# Swaps in a minibinder against Saccharothrix Imm1

The starting design was a 72-residue minibinder that met its target, the immunity protein Imm1 from Saccharothrix, with two helices and nearby loops. No binding was measured for this document; every structure and effect is a prediction.

Target sequence: MTATEHPSLWGEQTGQVTVDVTAYATPEDLTRLLLAANPATGAGVGRAWLLRAGVEDDLPTLAVGMRGEVGALEWIDHAGGGRFVPVDGLNPDWAEYFLWGGIDQGMPPRAELPVQRVLEAVSEFVRTGRRPTSVDWVPETA

Starting design: MKDYKFEDLTKEQKDAARKVVRKNGYDSFIVTYLFRYMANDGKLEDSPDVKVSDEKMKELAKQVYEALKKLQ

Co-folded model of the target and the binder:
């Protein structure tokens, strides 16, 4: 029996921009879907998802992008903690990522990392529901 | 204020719009709904994830419009 939903398909069917990762039995169920949706290298534009460990509006969000050999991460603490990007992020300027349906999810400077580090962080988030420790986070405005 | 389409903007203009939205405490995706709001004569699109009042959408639209004018 497989009850796992694809993150992009689920959001498109419900009109939601967020994905509840607690619906996935294993991290690999989600990271496989992200890899399958990963644009070809050199496309210039990425695919994005807004991950939460539940359905409540005030839960933190892990914004995730996939763009070939790189991807993107941003941690968003909706309860006043602010926005965080990797200390060692690669992009000096905003990078273009879209959710389903052409909905913008532009990712700020420093959000981009090698794609395997992005997948590692996602896997940790699925397992723990907490901000991934595999990334050294700094405030976006720092 | 209805003459801009997000997909027709330059990268610099898109980034300026994103920055306005984020400065006001919203996620980047709100920029898409803001442009749809402006294109739909100031009517908010019905979406479960858009938690922005009509009053705040009007303020965001004004700020974005002014930012885009400075870039022309």
């Amino acid at each position: 029996m497989t009850a796992t939903e694809h993150p992009s398909l689920w959001g498109e069917q419900t009109g939601q921009v967020t994905v509840d990762v607690t619906a996935y039995a294993t991290p690999e169920d989600l990271t496989r879907l992200l890899l399958a949706a990963n644009p070809a290298t050199g496309a210039g534009v990425g695919r994005a998802w807004l991950l939460r460990a539940g359905v409540e509006d005030d839960l933190p969000t892990l914004a995730v992008g996939m763009r070939g050999e790189v991807g993107a991460l941003e941690w968003i603490d909706h309860a006043g903690g602010g926005r965080f990007v990797p200390v060692d992020g690669l992009n000096p300027d905003w990078a273009e990522y879209f959710l389903w349906g052409g909905i913008d999810q532009g990712m700020p400077p420093r959000a981009e990392l090698p794609v395997q580090r992005v997948l590692e962080a996602v896997s940790e988030f699925v397992r723990t529901g907490r901000r991934p420790t595999s990334v050294d986070w700094v405030p976006e405005t720092a | 204020m209805k003459d801009y389409k997000f997909e027709d903007l330059t990268k610099e203009q898109k980034d300026a719009a994103r920055k306005v939205v984020r400065k006001n405490g919203y996620d980047s995706f709100i920029v898409t709904y803001l442009f749809r709001y402006m294109a739909n004569d100031g009517k908010l699109e019905d979406s479960p994830d858009v938690k922005v009042s009509d009053e705040k959408m009007k303020e965001l639209a004004k700020q974005v419009y002014e930012a885009l004018k400075k870039l022309q």

The binder's helix 1 lay across target Trp94, with Arg18 and Arg22 reaching acidic side chains around it. Helix 2 ran along target residues 103 to 106 and set Phe29 against the target's Val17 and Leu50. A later loop brought binder Asp49 to target Gln16 and Val17. Each mutant was built on the baseline, the best design up to that point, and compared with it. All swaps were in the binder.

## Helix 1 and the loop at position 49

The first mutant combined p.Arg18Met and p.Asp49Glu. Arg18 had touched target Trp94 and Gly106 and formed salt bridges with Glu96 and Asp104. Asp49 had rested on target Gln16 and Val17, hydrogen bonding to the latter's backbone. The takeaway was that predicted binding deteriorated sharply. No reliable placement emerged, plausibly because neutral methionine could not pair with the target's acids.

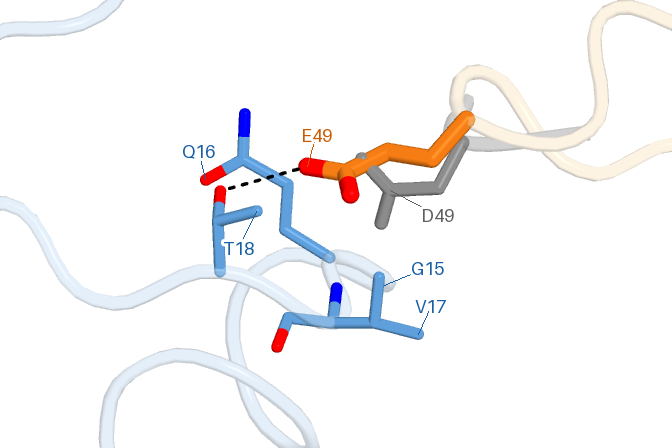
The p.Asp49Glu swap near target Gln16 and Val17, with the old side chain gray, the new one orange and target residues blue. These views use one predicted model apiece and draw its polar contacts as dashes; the text follows the consensus of the predictions, so the two can differ.

Next, p.Asp49Glu was paired with p.Ser28Thr. Ser28 had touched target Gln105 and hydrogen bonded to the Gly106 backbone. The pair strengthened predicted binding and became the baseline. Both new residues kept the packing but dropped the hydrogen bonds, and binder Phe29 lost a backbone bond to target Asp104, so the contacts did not explain the gain. Glutamate's acceptance here did suggest that losing Arg18 had caused the previous setback.

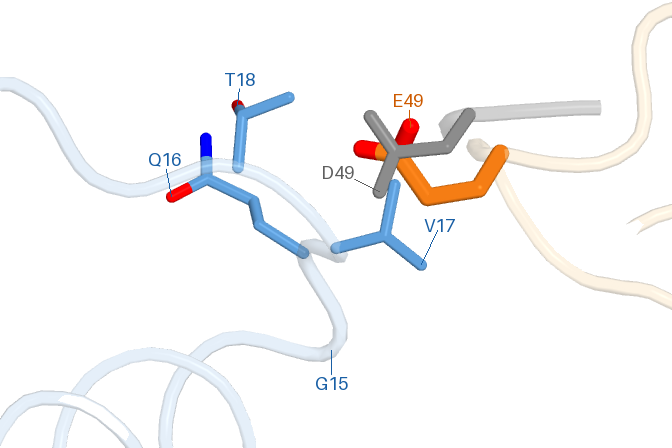
The p.Asp49Glu swap beside target Gly15, Gln16, Val17 and Thr18.

## Helix 2 and the loop leading into it

One mutant carried p.Asp15Ser, p.Phe29Arg and p.Leu44Lys. Asp15 had leaned on target Trp94, Phe29 had nestled among target Val17, Leu50, Leu99 and Ile103, and Leu44 had no lasting partner. With these swaps, the modelled binder gripped the target worse. Ser15 still touched Trp94, and Lys44 stayed clear. Arg29 lost Ile103 and brought a positive charge into a hydrophobic patch near target Arg52, a likely mismatch.

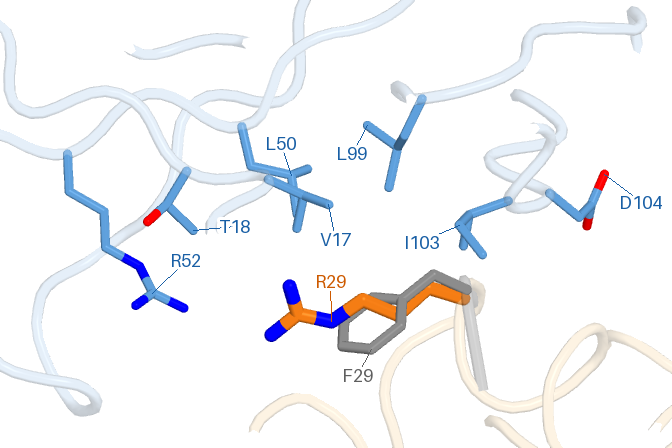
The p.Phe29Arg swap among target Val17, Leu50, Arg52, Leu99 and Ile103.

The swaps p.Asp27Leu and p.Ser47Asn followed. In the baseline, Asp27 only grazed target His78 and Arg83, and Ser47 made no consistent contact. Per the model, the pair probably boosted affinity, and both were carried forward. Leu27 settled against target Ile76 and His78, while Asn47 just brushed target Gly15. The added nonpolar packing was a plausible cause, although binder Phe29 and Glu49 also gained hydrogen bonds to the target.

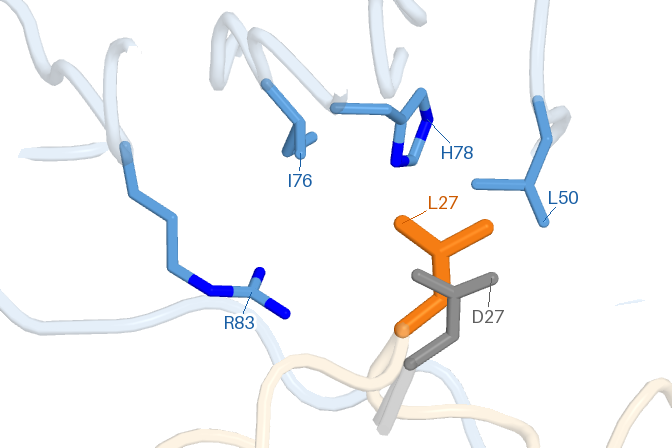
The p.Asp27Leu swap near target Ile76, His78 and Arg83.

Within helix 2, p.Phe29Arg was combined with p.Thr32Trp and p.Arg36Met. Phe29 had occupied the hydrophobic patch, Thr32 had touched target Ile103 and hydrogen bonded to the Asp104 backbone, and Arg36 had skimmed target Gly101 and Ile103. Predicted binding strength seemed far lower than for the baseline. The complex could not be modelled reliably. Tryptophan may have crowded the target loop, compounding the misplaced charge at 29.

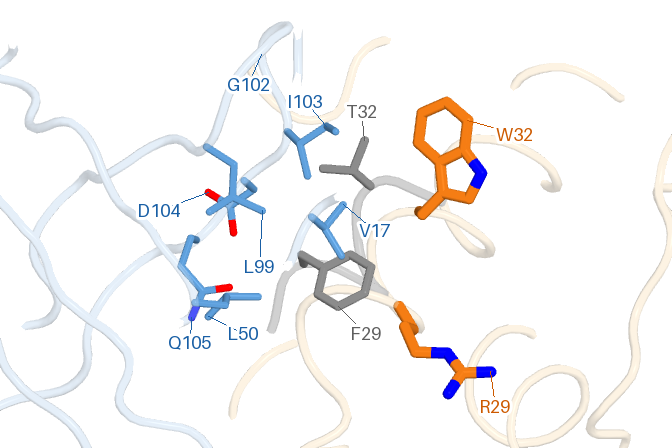
The p.Phe29Arg and p.Thr32Trp swaps laid onto the earlier pose, near target Val17, Leu50, Ile103 and Asp104.

Another mutant joined p.Tyr26Phe, p.Phe29Ala and p.Lys51Arg, the middle swap again removing the ring from the patch. Tyr26 had bonded through its backbone to target Arg83, and Lys51 had paired with target Asp57. With these installed, the binder was predicted to be much inferior. Phe26 and Arg51 preserved those interactions. Ala29 made only a backbone bond to target Asp104, and binder Leu27 slipped off target Ile76. The emptied patch was the likeliest cause.

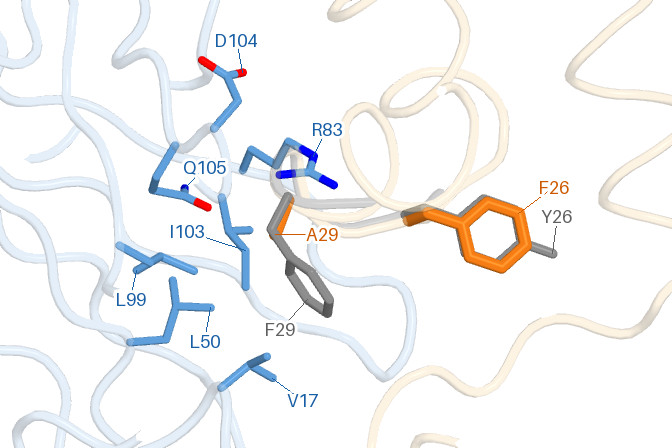
The p.Phe29Ala and p.Tyr26Phe swaps with target Val17, Leu50, Arg83, Leu99 and Ile103.

Then came p.Phe29Asn, p.Thr32Tyr and p.Tyr33Val, at positions that had all touched target Ile103. The computed result was a steep deterioration in binding. With no dependable pose to inspect, the reason was uncertain, but a polar amide at 29 and a bulky ring at 32 both seemed ill suited to this surface.

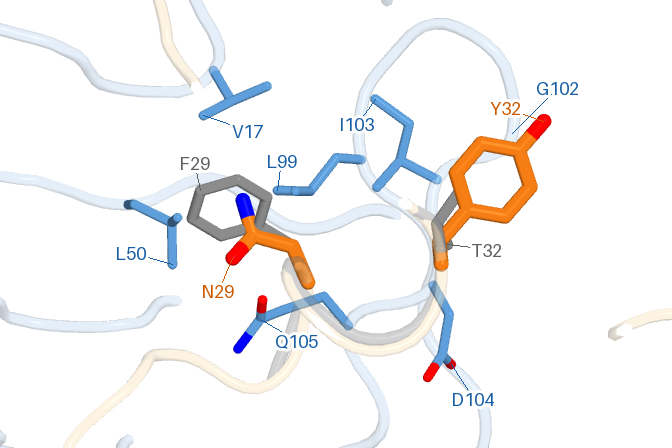
The p.Phe29Asn and p.Thr32Tyr swaps near target Val17, Leu99, Ile103 and Asp104.

## Around target Trp94 and Asp104

The next mutant held p.Arg22Lys, p.Tyr26Phe and p.Glu49Asn. Arg22 had formed salt bridges with target Glu74 and Glu140 and lain against Trp94 and the like-charged Arg83. Tyr26 had bonded to target Arg83, and Glu49 had engaged target Gln16, Val17 and Thr18. The swaps greatly weakened predicted binding. The binder shifted, and none of the new residues held a contact. Lysine kept the charge but perhaps could not replace arginine's broad, flat guanidinium group.

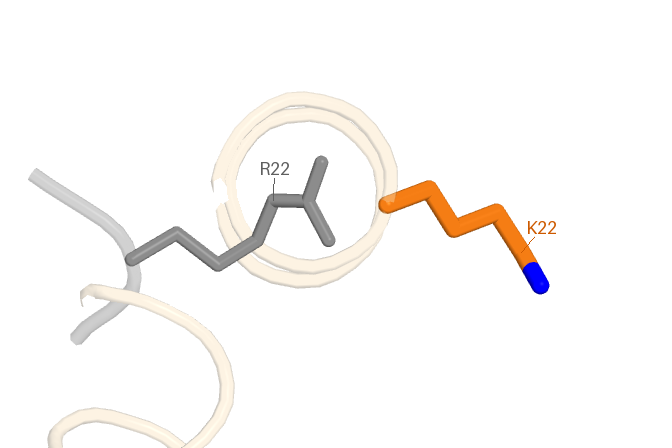
The p.Arg22Lys swap, with the old binder laid onto the new pose and no target residue near enough to draw.

The swaps p.Lys11Arg and p.Tyr33Ser replaced a lysine hydrogen bonded to the backbone of target Trp94 and a tyrosine resting on target Ile103. This binder was predicted to grip the target less well. Arg11 kept the bond and added a salt bridge to target Asp93, but Ser33 lost contact and binder Arg18 left target Gly106. The lost packing probably outweighed the new charge pair.

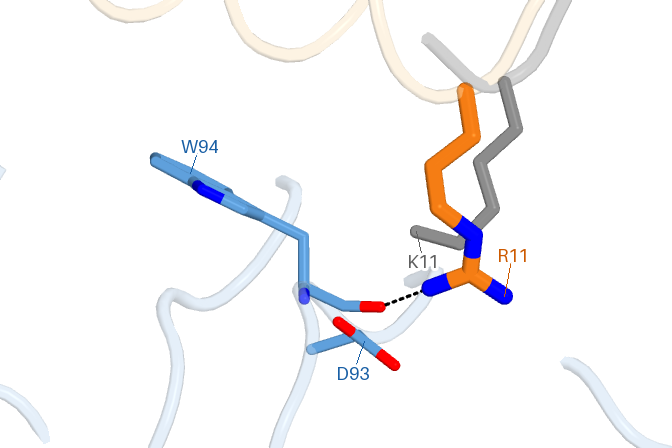
The p.Lys11Arg swap beside target Asp93 and Trp94.

Two helix 2 threonines changed in p.Thr28Tyr and p.Thr32Asn. Thr28 had touched target Gln105, while Thr32 had met target Ile103 and the Asp104 backbone. According to the model, affinity probably fell a long way. No trustworthy arrangement was found. Tyrosine may have been too large so close to the target loop, and asparagine lacked threonine's methyl group for packing.

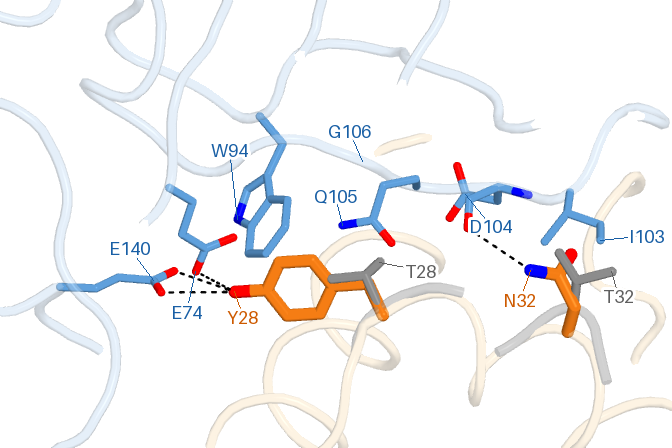
The p.Thr28Tyr and p.Thr32Asn swaps near target Ile103, Asp104, Gln105 and Gly106.

In the p.Phe6Arg and p.Arg22Leu mutant, the outgoing residues had respectively packed against target Asp104 and bridged target Glu74 and Glu140. Modelled binding strength appeared well below the baseline's. The binder found no convincing position. Leucine could not form salt bridges, which may have been enough, although the swap at 6 could also have contributed.

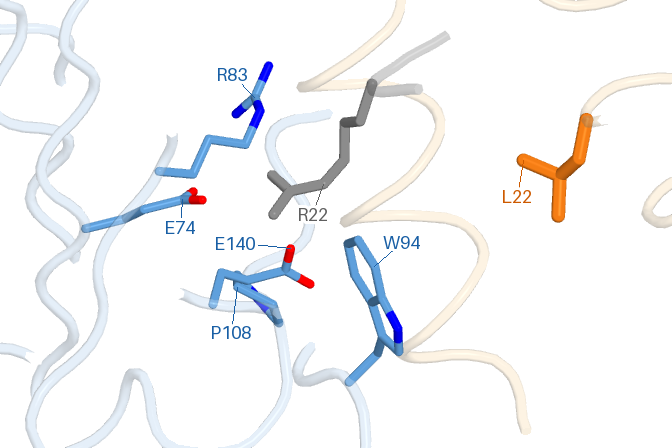
The p.Arg22Leu swap laid onto the earlier pose, near target Glu74, Arg83, Trp94 and Glu140.

Pairing p.Arg22Met with p.Phe29Val changed both that bridging arginine and the ring in the target's hydrophobic patch. With both installed, the binder proved far inferior in the prediction. Its placement was again unresolved. Methionine lacked the charge and valine probably lacked the reach, so either could have been responsible.

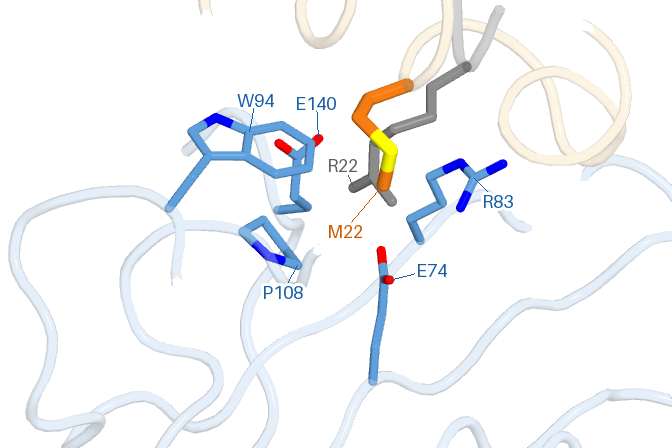
The p.Arg22Met swap laid onto the earlier pose, with target Glu74, Trp94 and Glu140.

## The surface near target Val17 and Gln105

A further mutant combined p.Phe29His, p.Asn47Thr and p.Glu49His. Phe29 had filled the patch, Asn47 had brushed target Gly15, and Glu49 had hydrogen bonded to target Val17 and Thr18. The upshot was poorer predicted binding. His29 retained target Val17 and Leu99 but lost Leu50 and Ile103. Thr47 made no lasting contact, and His49 lay along target residues 15 to 17, bonding to the Gly15 backbone. The smaller, more polar ring at 29 probably covered the patch less well.

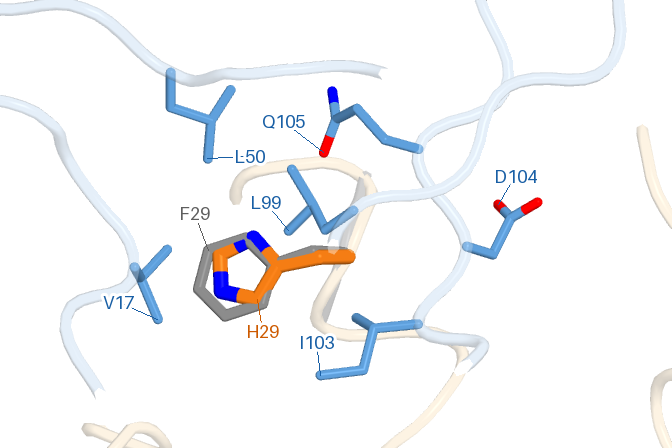
The p.Phe29His swap among target Val17, Leu50, Leu99 and Ile103.

Three acids were replaced in p.Asp15Asn, p.Asp41Gly and p.Glu49Asn. Asp15 had touched target Trp94 near the like-charged Glu96, Asp41 had no regular partner, and Glu49 had lain along target residues 16 to 18. The swaps strengthened computed binding, and this mutant became the baseline. Asn15 kept its packing without the charge conflict, Gly41 stayed clear, and Asn49 hydrogen bonded to the backbone of target Gly15 and Val17. Reduced repulsion and the amide's bonding may both have helped. Asn49 had also been in the mutant whose pose shifted, making it an unlikely cause of that shift.

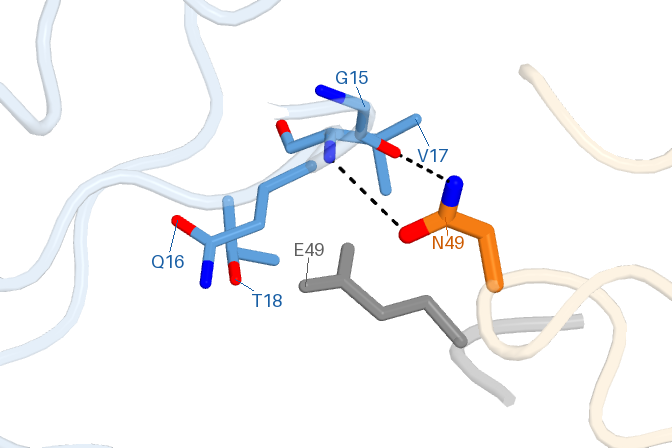
The p.Glu49Asn swap beside target Gly15, Gln16, Val17 and Thr18.

Next, p.Phe6Leu accompanied the reversion p.Thr28Ser. Phe6 had rested on target Asp104, and Thr28 on target Gln105. With these, the binder's predicted grip worsened. Ser28 regained its bond to the target Gly106 backbone, but Leu6 and binder Val31 both lacked contact with target Asp104. Packing seemed to matter more here than the recovered hydrogen bond, though neither swap was isolated.

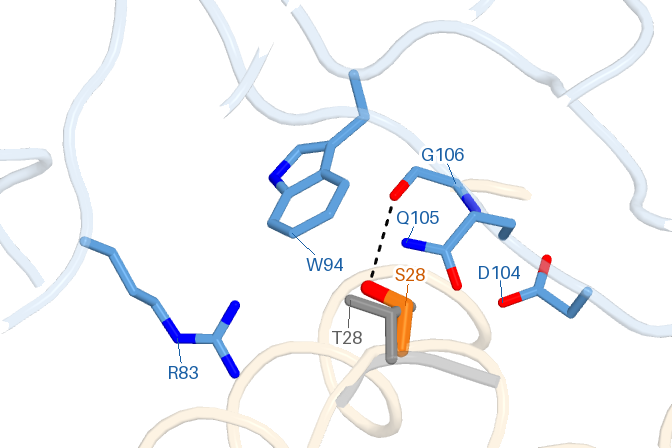
The p.Thr28Ser swap near target Asp104, Gln105 and Gly106.

## Helix 1 and its neighbours

The swaps p.Phe6Asn and p.Arg22Trp again altered the residues facing target Asp104 and the target's Glu74 and Glu140. In the model, they probably cut affinity severely. Asn6 lost contact. Trp22 lay against target Arg83, Trp94 and Glu140 and hydrogen bonded to Glu74, but a neutral ring apparently could not make up for the salt bridges.

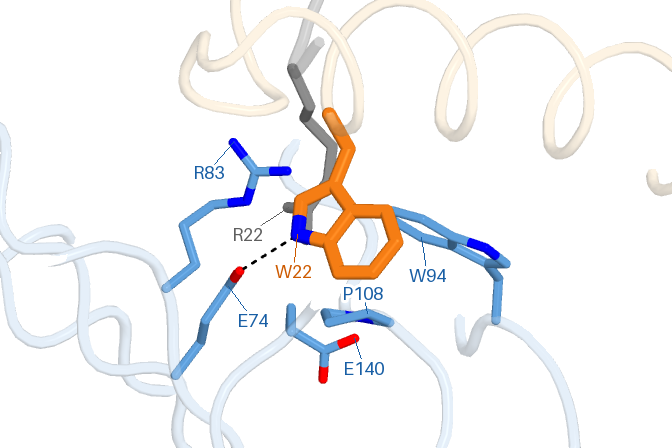
The p.Arg22Trp swap among target Glu74, Arg83, Trp94 and Glu140.

With p.Asn15Phe and p.Arg18Leu, two residues touching target Trp94 became hydrophobic; Arg18 had also bridged target Glu96 and Asp104. Predicted binding strength looked much lower than the baseline's. Phe15 spread over target Trp94, Ala95 and Glu96, while Leu18 kept only Trp94. The extra packing probably could not offset leaving those acids without their arginine.

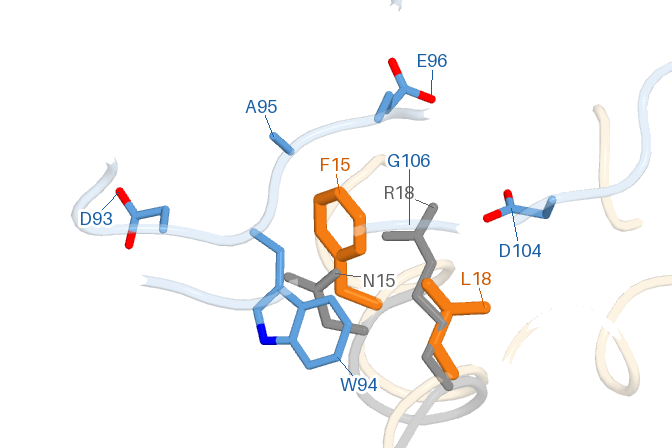
The p.Arg18Leu and p.Asn15Phe swaps near target Trp94, Ala95, Glu96 and Asp104.

The same arginine changed in p.Arg18Tyr, alongside p.Asn49Val, which removed an amide bonded to the backbone of target Gly15 and Val17. With these in place, the binder was expected to be greatly inferior. Tyr18 touched target Trp94, Asp104 and Gly106 and hydrogen bonded to Asp104, while Val49 kept packing alone. The missing salt bridges and backbone bonds were both plausible causes.

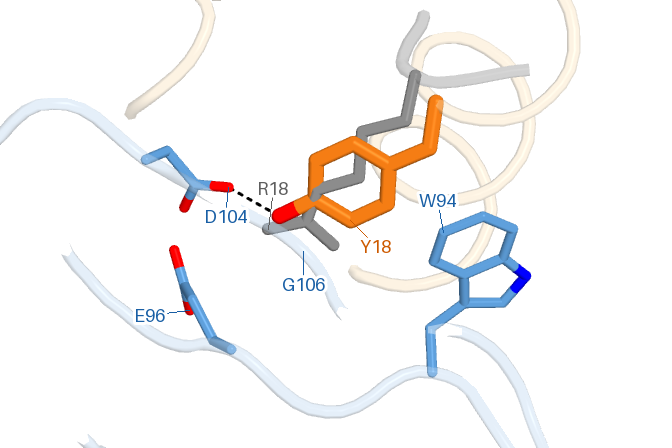
The p.Arg18Tyr swap with target Trp94, Glu96, Asp104 and Gly106.

The pair p.Lys19Ser and p.Tyr33Val shortened side chains that had lain on target Trp94 and Ile103, respectively. The prediction here was that binding deteriorated heavily. Ser19 hardly reached its partner and Val33 lost contact, while binder Asn49 lost its bond to target Val17. Both positions probably needed length to cover these nonpolar target residues.

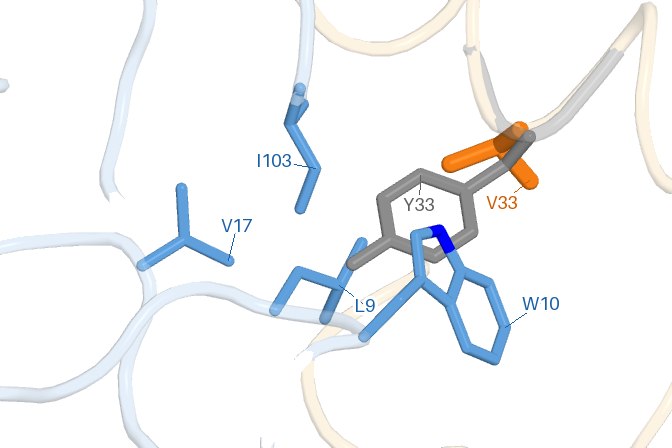
The p.Tyr33Val swap near target Leu9, Trp10, Val17 and Ile103.

## The resulting interface

The best design was the baseline set by p.Asp15Asn, p.Asp41Gly and p.Glu49Asn, which also retained p.Asp27Leu, p.Ser28Thr and p.Ser47Asn. It was predicted to bind far better than the starting design, with a confidently modelled interface.

Final design: MKDYKFEDLTKEQKNAARKVVRKNGYLTFIVTYLFRYMANGGKLEDNPNVKVSDEKMKELAKQVYEALKKLQ

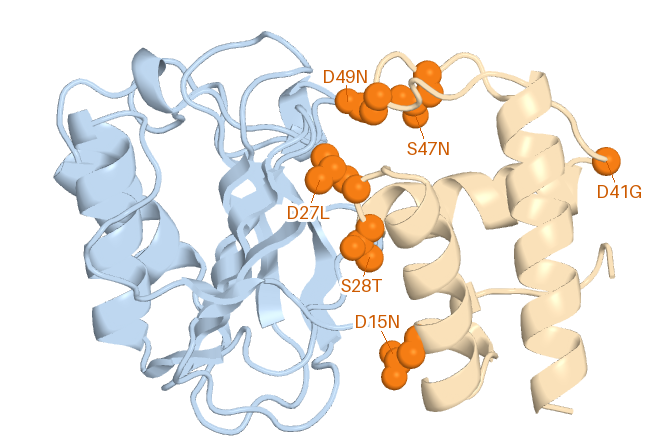
The final complex, with the target pale blue, the binder pale orange and side chains differing from the start as orange spheres.

Because swaps always came in groups, the preferences at single positions remained inferences. The predictions favored arginine at binder positions 18 and 22, each lying against target Trp94 while pairing with acids: Glu96 and Asp104 for the first, Glu74 and Glu140 for the second. They also favored phenylalanine at 29, covering the target's Val17, Leu50, Leu99 and Ile103. Every mutant that replaced one of these three fared worse, even with lysine at 22.

Around that core, the predictions favored compact threonines at binder positions 28 and 32, and the long or aromatic side chains of Phe6, Lys19 and Tyr33. Leucine suited position 27, against target Thr61, Ile76 and His78. Neutral asparagine suited 15, near target Glu96, and 49, where it could bond to the target backbone. The changes to avoid were removing either arginine, putting a small, polar or charged residue at 29, crowding 28 or 32 with rings, and trimming the side chains that covered target Trp94, Ile103 and Asp104.